# Mutating an antibody against an HI0074 family protein

The target, an HI0074 family nucleotidyltransferase substrate binding protein: MTRDEEQLLIEELYLLDNSNQMLRYSYRECKKIGIKTAYTFEELDKFEALTSRFARTSDLIIQKIFRLIDIIELEKPGSIIDRINRAEKRGLICSAETFKDIRRLRNDIAHEYIPTAIEEIFKKVLKLTPDIIDSVEKIKKYCQ

The starting antibody Fv: VH: EVQLVQSGAEVKKPGASVKVSCKASGYTKLRRTIYWVRQAPGQGLEWIGEIDERRGKINFNEKFKSRATLTVDTSTSTAYLELSSLRSEDTAVYYCARSLRETYWGQGTLVTVSS VL: DIQMTQSPSSLSASVGDRVTITCKASQNVKINLAWFQQKPGKAPKGLIRSALWLQSGVPSRFSGSGSGTDFTLTISSLQPEDFATYYCQQLNKYPYTFGQGTKVEIK

The site spans the target's N-terminus and adjoining helix (Met1 to Asp17), Ile71 to Leu74, and the C-terminal Tyr142 to Gln144. It mixes acidic side chains with hydrophobic ones.

Antibody residues carry H: (heavy) or L: (light) and are numbered sequentially along each chain; target residues have no prefix. All structures and outcomes are computed, with no experimental confirmation. Each mutant is compared with its parent, the best design so far.

## H:Leu30 to Val, L:Asn32 to Tyr, L:Tyr96 to Phe

How does this mutant's predicted affinity compare with the parent's?

Result: Lower. In the parent, H:Leu30 in CDR-H1 rests against Met1, Tyr142 and Cys143, while L:Asn32 grazes Gln7 and L:Tyr96 grazes Arg3. The mutant cannot be placed reliably, so contacts offer no explanation.

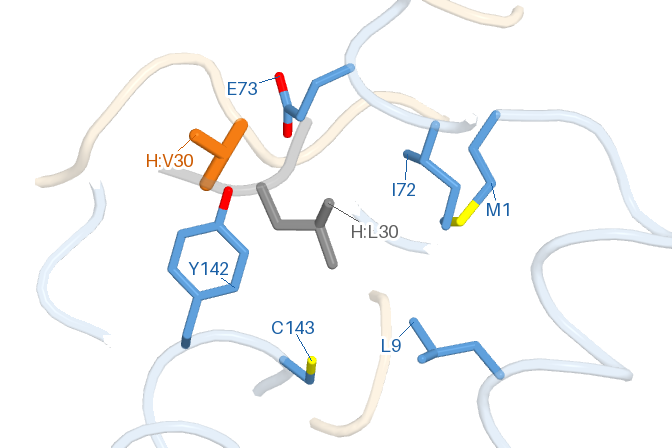
H:Leu30 to Val near Met1, Tyr142 and Cys143, with the old side chain gray, the new one orange and target residues blue. Dashes in these pictures mark polar contacts in a single prediction; the text counts only contacts that most of the models share.

## H:Leu30 to Phe, L:Tyr94 to His

Keep, cut or indifferent?

Result: Cut; predicted binding worsens. L:Tyr94 in CDR-L3 only brushes Arg3 in the parent. Phenylalanine may be too bulky at H:30, but the mutant's pose is too uncertain to tell.

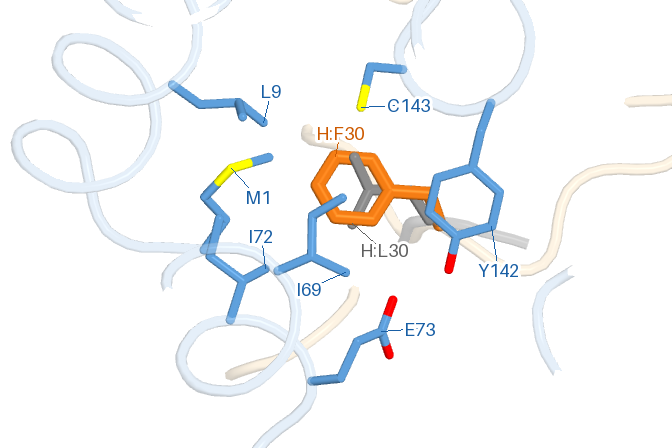
H:Leu30 to Phe near Met1, Leu9 and Tyr142.

## H:Arg31 to Gln, L:Ile31 to Arg

Does this pair disrupt the modelled association?

Result: No, it is predicted to promote it, and this mutant becomes the parent. H:Arg31 skims Met1 and Glu73, whereas glutamine skims Met1 and Glu6. Neither side chain at L:31 holds a steady contact. Elsewhere, contacts form with Gln144 and Gln7 while H:Arg55 loses its salt bridge to Glu5, so the benefit may be indirect.

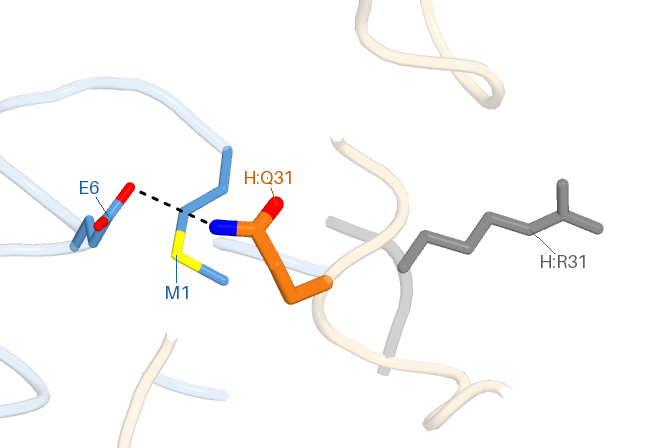
H:Arg31 to Gln beside Met1 and Glu6.

## H:Arg54 to Asn, L:Trp53 to Asp, L:Lys93 to Glu

What do these mutations do to the predicted strength of the complex?

Result: They weaken it greatly. In CDR-H2, asparagine reaches Leu74 and the Ile72 backbone but gives up arginine's salt bridge to Glu73. In CDR-L2, aspartate abandons tryptophan's packing against Leu13 and Tyr14. L:93 loses a faint touch on Arg3. Lost hydrophobic cover and added negative charge near an acidic surface are both plausible causes.

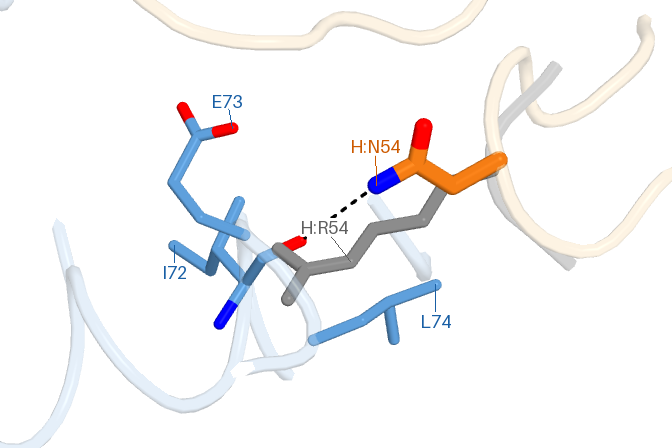
H:Arg54 to Asn near Ile72, Glu73 and Leu74, with the old binder laid onto the new pose.

## H:Leu100 to His, H:Arg101 to Asn, H:Tyr104 to Leu

With these CDR-H3 mutations, is expected affinity higher, lower or comparable?

Result: Much lower, with no dependable pose. The parent's H:Leu100 nestles among Met1, Glu6, Leu9, Ile10 and Cys143. H:Arg101 meets Lys140 and Gln144, and H:Tyr104 grazes Gln144. Polar histidine probably suits the leucine's largely greasy surroundings poorly.

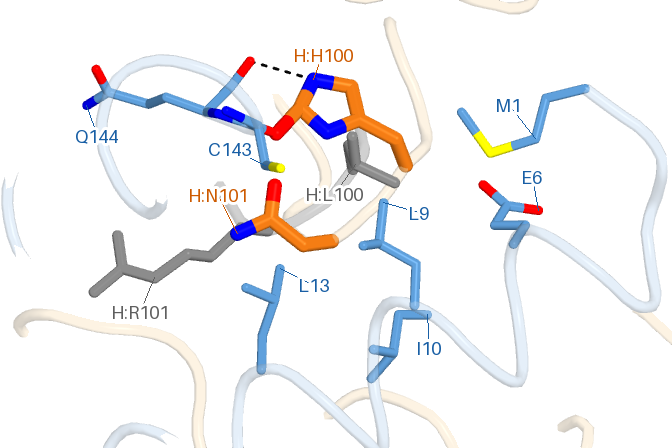
H:Leu100 to His and H:Arg101 to Asn near Leu9, Ile10 and Gln144.

## H:Ser99 to Gly, H:Arg101 to Gln, L:Leu52 to Arg

What is the call on these three: keep, cut or indifferent?

Result: Keep; predicted binding improves, giving a new parent. H:Gln101 leaves Lys140 and Gln144 to hydrogen-bond with Gln7 and lie against Ile10. L:Arg52 preserves leucine's contact with Tyr14 and adds a salt bridge to Glu11. H:99 stays marginal, and L:Arg49 loses its bridge to Glu6. Moving positive charge from beside a lysine to beside a glutamate plausibly helps.

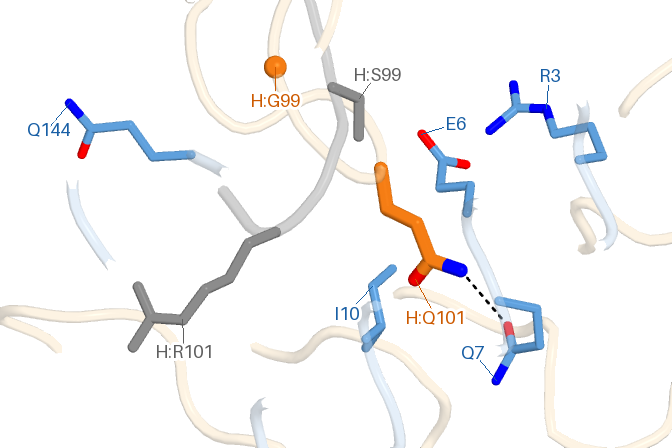
H:Arg101 to Gln and H:Ser99 to Gly near Glu6, Gln7 and Ile10, with the old binder laid onto the new pose.

## H:Arg55 to Ser, L:Arg52 to Ser, L:Tyr96 to Asp

Is the modelled association disrupted?

Result: No, it is predicted to be about the same, and the parent stays. H:Ser55 loses contact with Met1, Glu5 and Ile72. L:Ser52 gives up Glu11 but hydrogen-bonds to Tyr14. L:Asp96 replaces tyrosine's packing and hydrogen bond to Arg3 with a salt bridge. Gains around Arg3 may offset the losses.

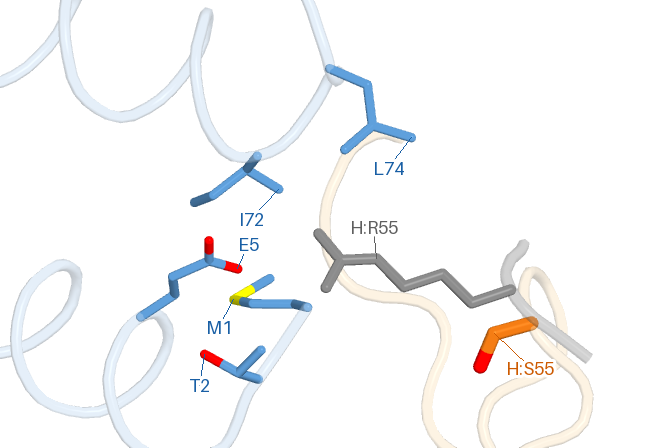
H:Arg55 to Ser near Met1, Glu5 and Ile72.

## H:Thr28 to Asp, H:Glu50 to Asp, H:Gly99 to Asn

What happens to the computed strength of the complex?

Result: It falls sharply, and no trustworthy pose emerges. In the parent, H:Thr28 touches Gln144, H:Glu50 pairs with Arg3, and H:Gly99 lies near Glu6 and Gln144. A shorter acid might miss Arg3, and asparagine might crowd the glycine's space, but both ideas are conjecture.

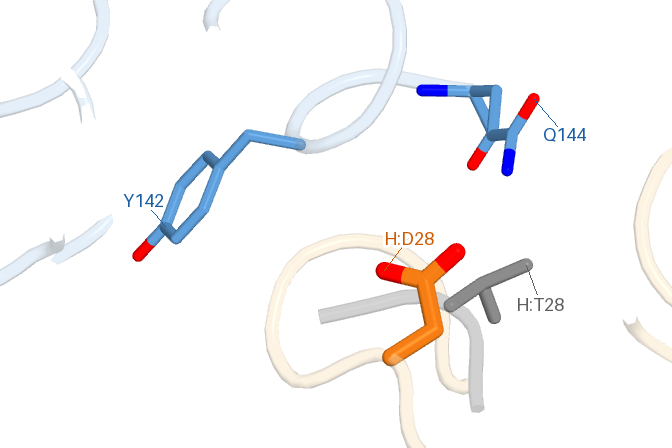
H:Thr28 to Asp near Tyr142 and Gln144, with the mutant laid onto the earlier design's pose.

## H:Leu30 to Val, L:Val29 to Ile, L:Asn32 to Tyr

Imagine the parent with only these mutations. How does its predicted affinity compare?

Result: Higher, and all three carry forward. H:Val30 retains Met1, Tyr142 and Cys143, trading Ile69, Ile72, Glu73 and a backbone hydrogen bond with Tyr142 for contact with Leu9. In CDR-L1, L:Tyr32 keeps Gln7 and adds a hydrogen bond to Asp4, while L:29 makes no steady contact either way. H:Gln31 gains a bond to the Met1 backbone.

The same valine and tyrosine appear in the first, losing mutant, so the background or accompanying mutations evidently matter.

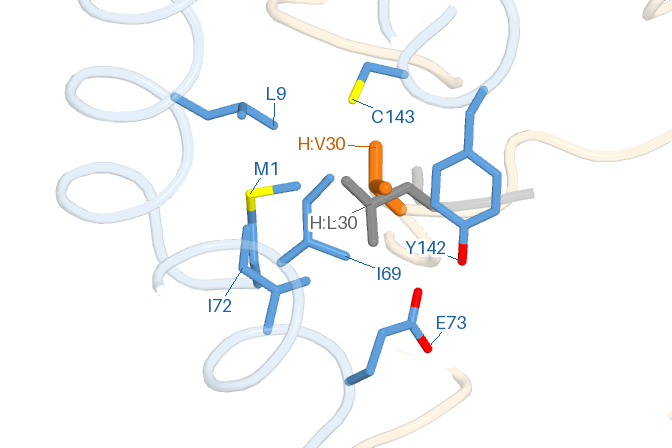
H:Leu30 to Val among Met1, Leu9, Tyr142 and Cys143.

## H:Arg54 to Lys, L:Tyr32 to His

Should this pair be kept or cut, or is it indifferent?

Result: Cut; predicted binding declines. Lysine keeps the Glu73 salt bridge but loses Leu74 and the Ile72 backbone. Histidine retains Asp4, adds a hydrogen bond to Gln7 and touches Arg3. Elsewhere, bonds to the Met1 backbone and Glu5 disappear. Arginine's broad guanidinium group may therefore offer more than charge.

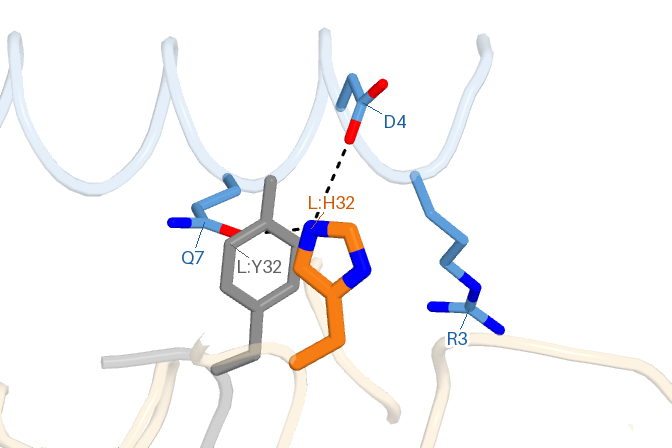
L:Tyr32 to His beside Arg3, Asp4 and Gln7.

## H:Thr28 to Asp, H:Val30 to Phe, H:Tyr35 to Gln

Do these CDR-H1 mutations disrupt the modelled association?

Result: Yes, the predicted disruption is severe. H:28 remains peripheral, shifting from Gln144 to Tyr142. Phenylalanine keeps valine's partners and adds Ile69, Ile72 and Glu73. However, H:Gln35 loses tyrosine's packing against Arg3 and its hydrogen bond to Glu6, and H:Gln31 and H:Gln101 also lose their bonds to Glu6. That network probably matters more than extra bulk at H:30.

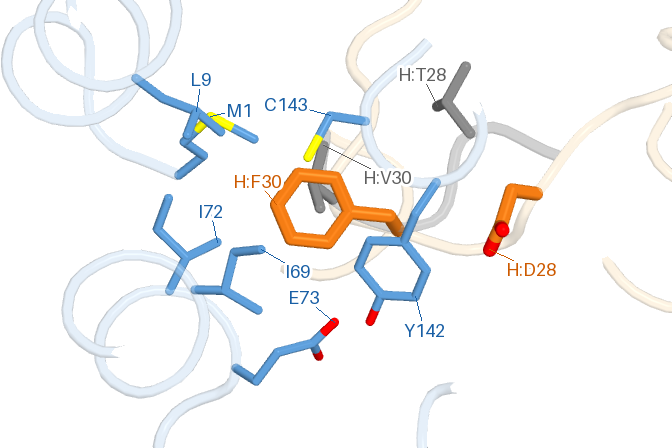
H:Val30 to Phe and H:Thr28 to Asp near Met1, Ile72 and Tyr142.

## H:Val30 to Thr, H:Leu100 to Val, L:Tyr32 to His

How does the complex's predicted strength respond?

Result: It drops steeply, and the pose is unresolved. The parent's H:Val30 and H:Leu100 both touch Leu9, while L:Tyr32 meets Asp4 and Gln7. Making the valine polar and shortening the leucine could leave the hydrophobic patch poorly covered.

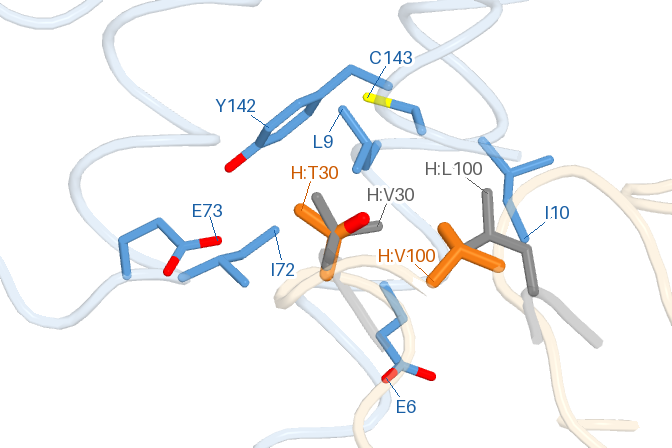
H:Val30 to Thr and H:Leu100 to Val near Leu9, Ile10 and Tyr142.

## H:Gln101 to Pro, H:Glu102 to Asn, L:Ser50 to Asn

Where does this mutant's expected affinity stand against the parent's?

Result: Far lower. Proline still touches Ile10 but, lacking both a backbone NH and a side-chain amide, loses the hydrogen bonds to Glu6 and Gln7. H:Asn102 forfeits the salt bridge to Arg3. L:Asn50 contacts Gln7 and Ile10 but drops serine's bond to Glu11. Together, these polar losses likely loosen the hold on the helix.

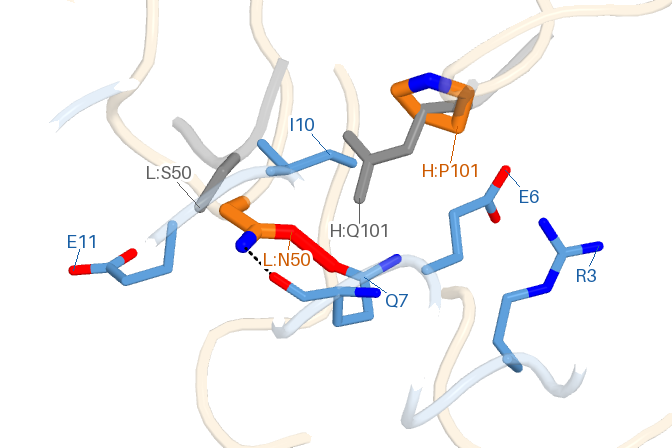
H:Gln101 to Pro and L:Ser50 to Asn along Glu6, Gln7, Ile10 and Glu11.

## H:Val30 to Leu, H:Arg54 to His, L:Trp53 to Leu

Keep, cut or indifferent?

Result: Cut; computed binding worsens. H:Leu30 regains Glu73 and the Tyr142 backbone bond but leaves Leu9. H:His54 holds none of arginine's contacts. L:Leu53 touches Glu11 and Tyr14 but misses Ile10 and Leu13, suggesting that tryptophan's broad ring suits this surface better.

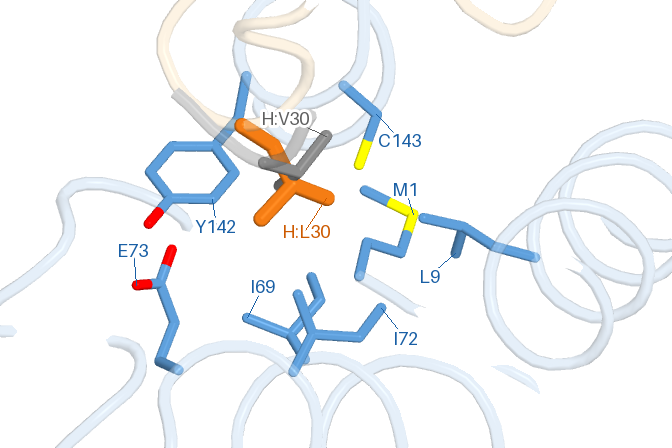
H:Val30 to Leu near Met1, Glu73 and Tyr142.

## H:Val30 to Leu, L:Tyr32 to Phe

Does this pair disturb the modelled association?

Result: Yes, it is predicted to weaken. Leucine exchanges Leu9 for Ile69, Ile72 and Glu73. Phenylalanine still lies against Asp4 and Gln7 but has no hydroxyl to bond with Asp4. Elsewhere, H:Gln31 loses its bond to Glu6, and L:Ser50 and L:Arg52 lose theirs to Glu11. Either mutation could be responsible.

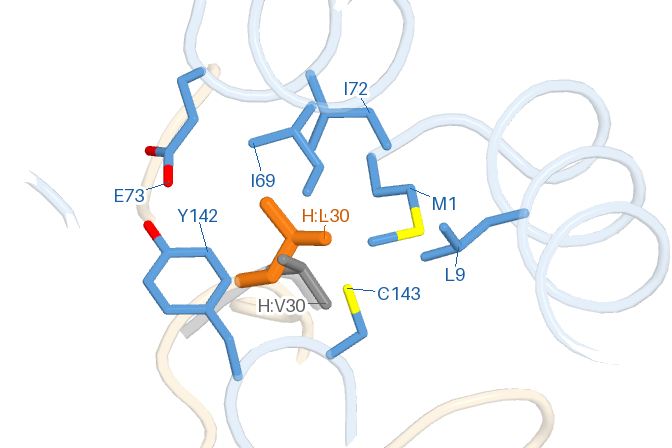
H:Val30 to Leu near Leu9, Ile69, Ile72 and Glu73.

## The final design

The best design carries H:Val30, H:Gln31, H:Gly99, H:Gln101, L:Ile29, L:Arg31, L:Tyr32 and L:Arg52. Its predicted binding is far better than the starting antibody's, and its interface is confidently modelled.

Final sequence: VH: EVQLVQSGAEVKKPGASVKVSCKASGYTKVQRTIYWVRQAPGQGLEWIGEIDERRGKINFNEKFKSRATLTVDTSTSTAYLELSSLRSEDTAVYYCARGLQETYWGQGTLVTVSS VL: DIQMTQSPSSLSASVGDRVTITCKASQNIKRYLAWFQQKPGKAPKGLIRSARWLQSGVPSRFSGSGSGTDFTLTISSLQPEDFATYYCQQLNKYPYTFGQGTKVEIK

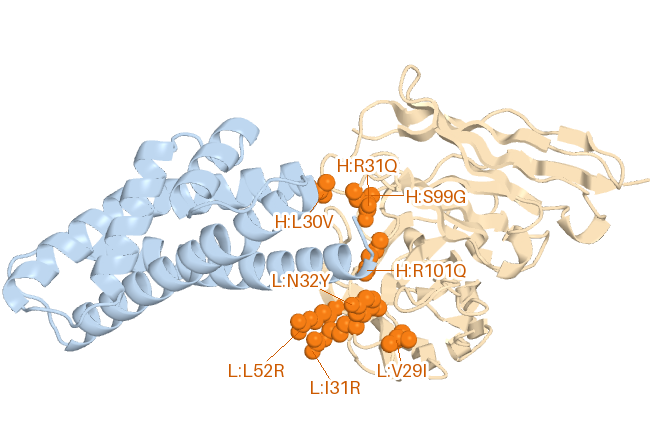
The final complex, with the target pale blue, the binder pale orange and side chains that differ from the start as orange spheres.

## What this target wants

Every mutant combines several mutations, so preferences at single positions are inferences.

The predictions favor aliphatic side chains on the hydrophobic patch: H:Val30 against Met1, Leu9, Tyr142 and Cys143, and H:Leu100 against Leu9 and Ile10. A large aromatic, L:Trp53, covers Ile10, Leu13 and Tyr14.

Along the N-terminal helix, they favor hydrogen-bond donors: H:Gln31, H:Tyr35 and H:Gln101 for Glu6, L:Tyr32 for Asp4, and L:Ser50 for Gln7 and Glu11. Arg3 suits an acidic partner such as H:Glu102. Glu73 and its neighbors suit arginine at H:54, whereas the arginines at H:55 and L:52 appear replaceable, at least alongside L:Asp96.

The predictions argue against polar residues at H:30 or H:100, phenylalanine at H:30, a smaller side chain at L:53, and proline at H:101. Avoid gaining extra packing at the expense of the hydrogen bonds to Glu6.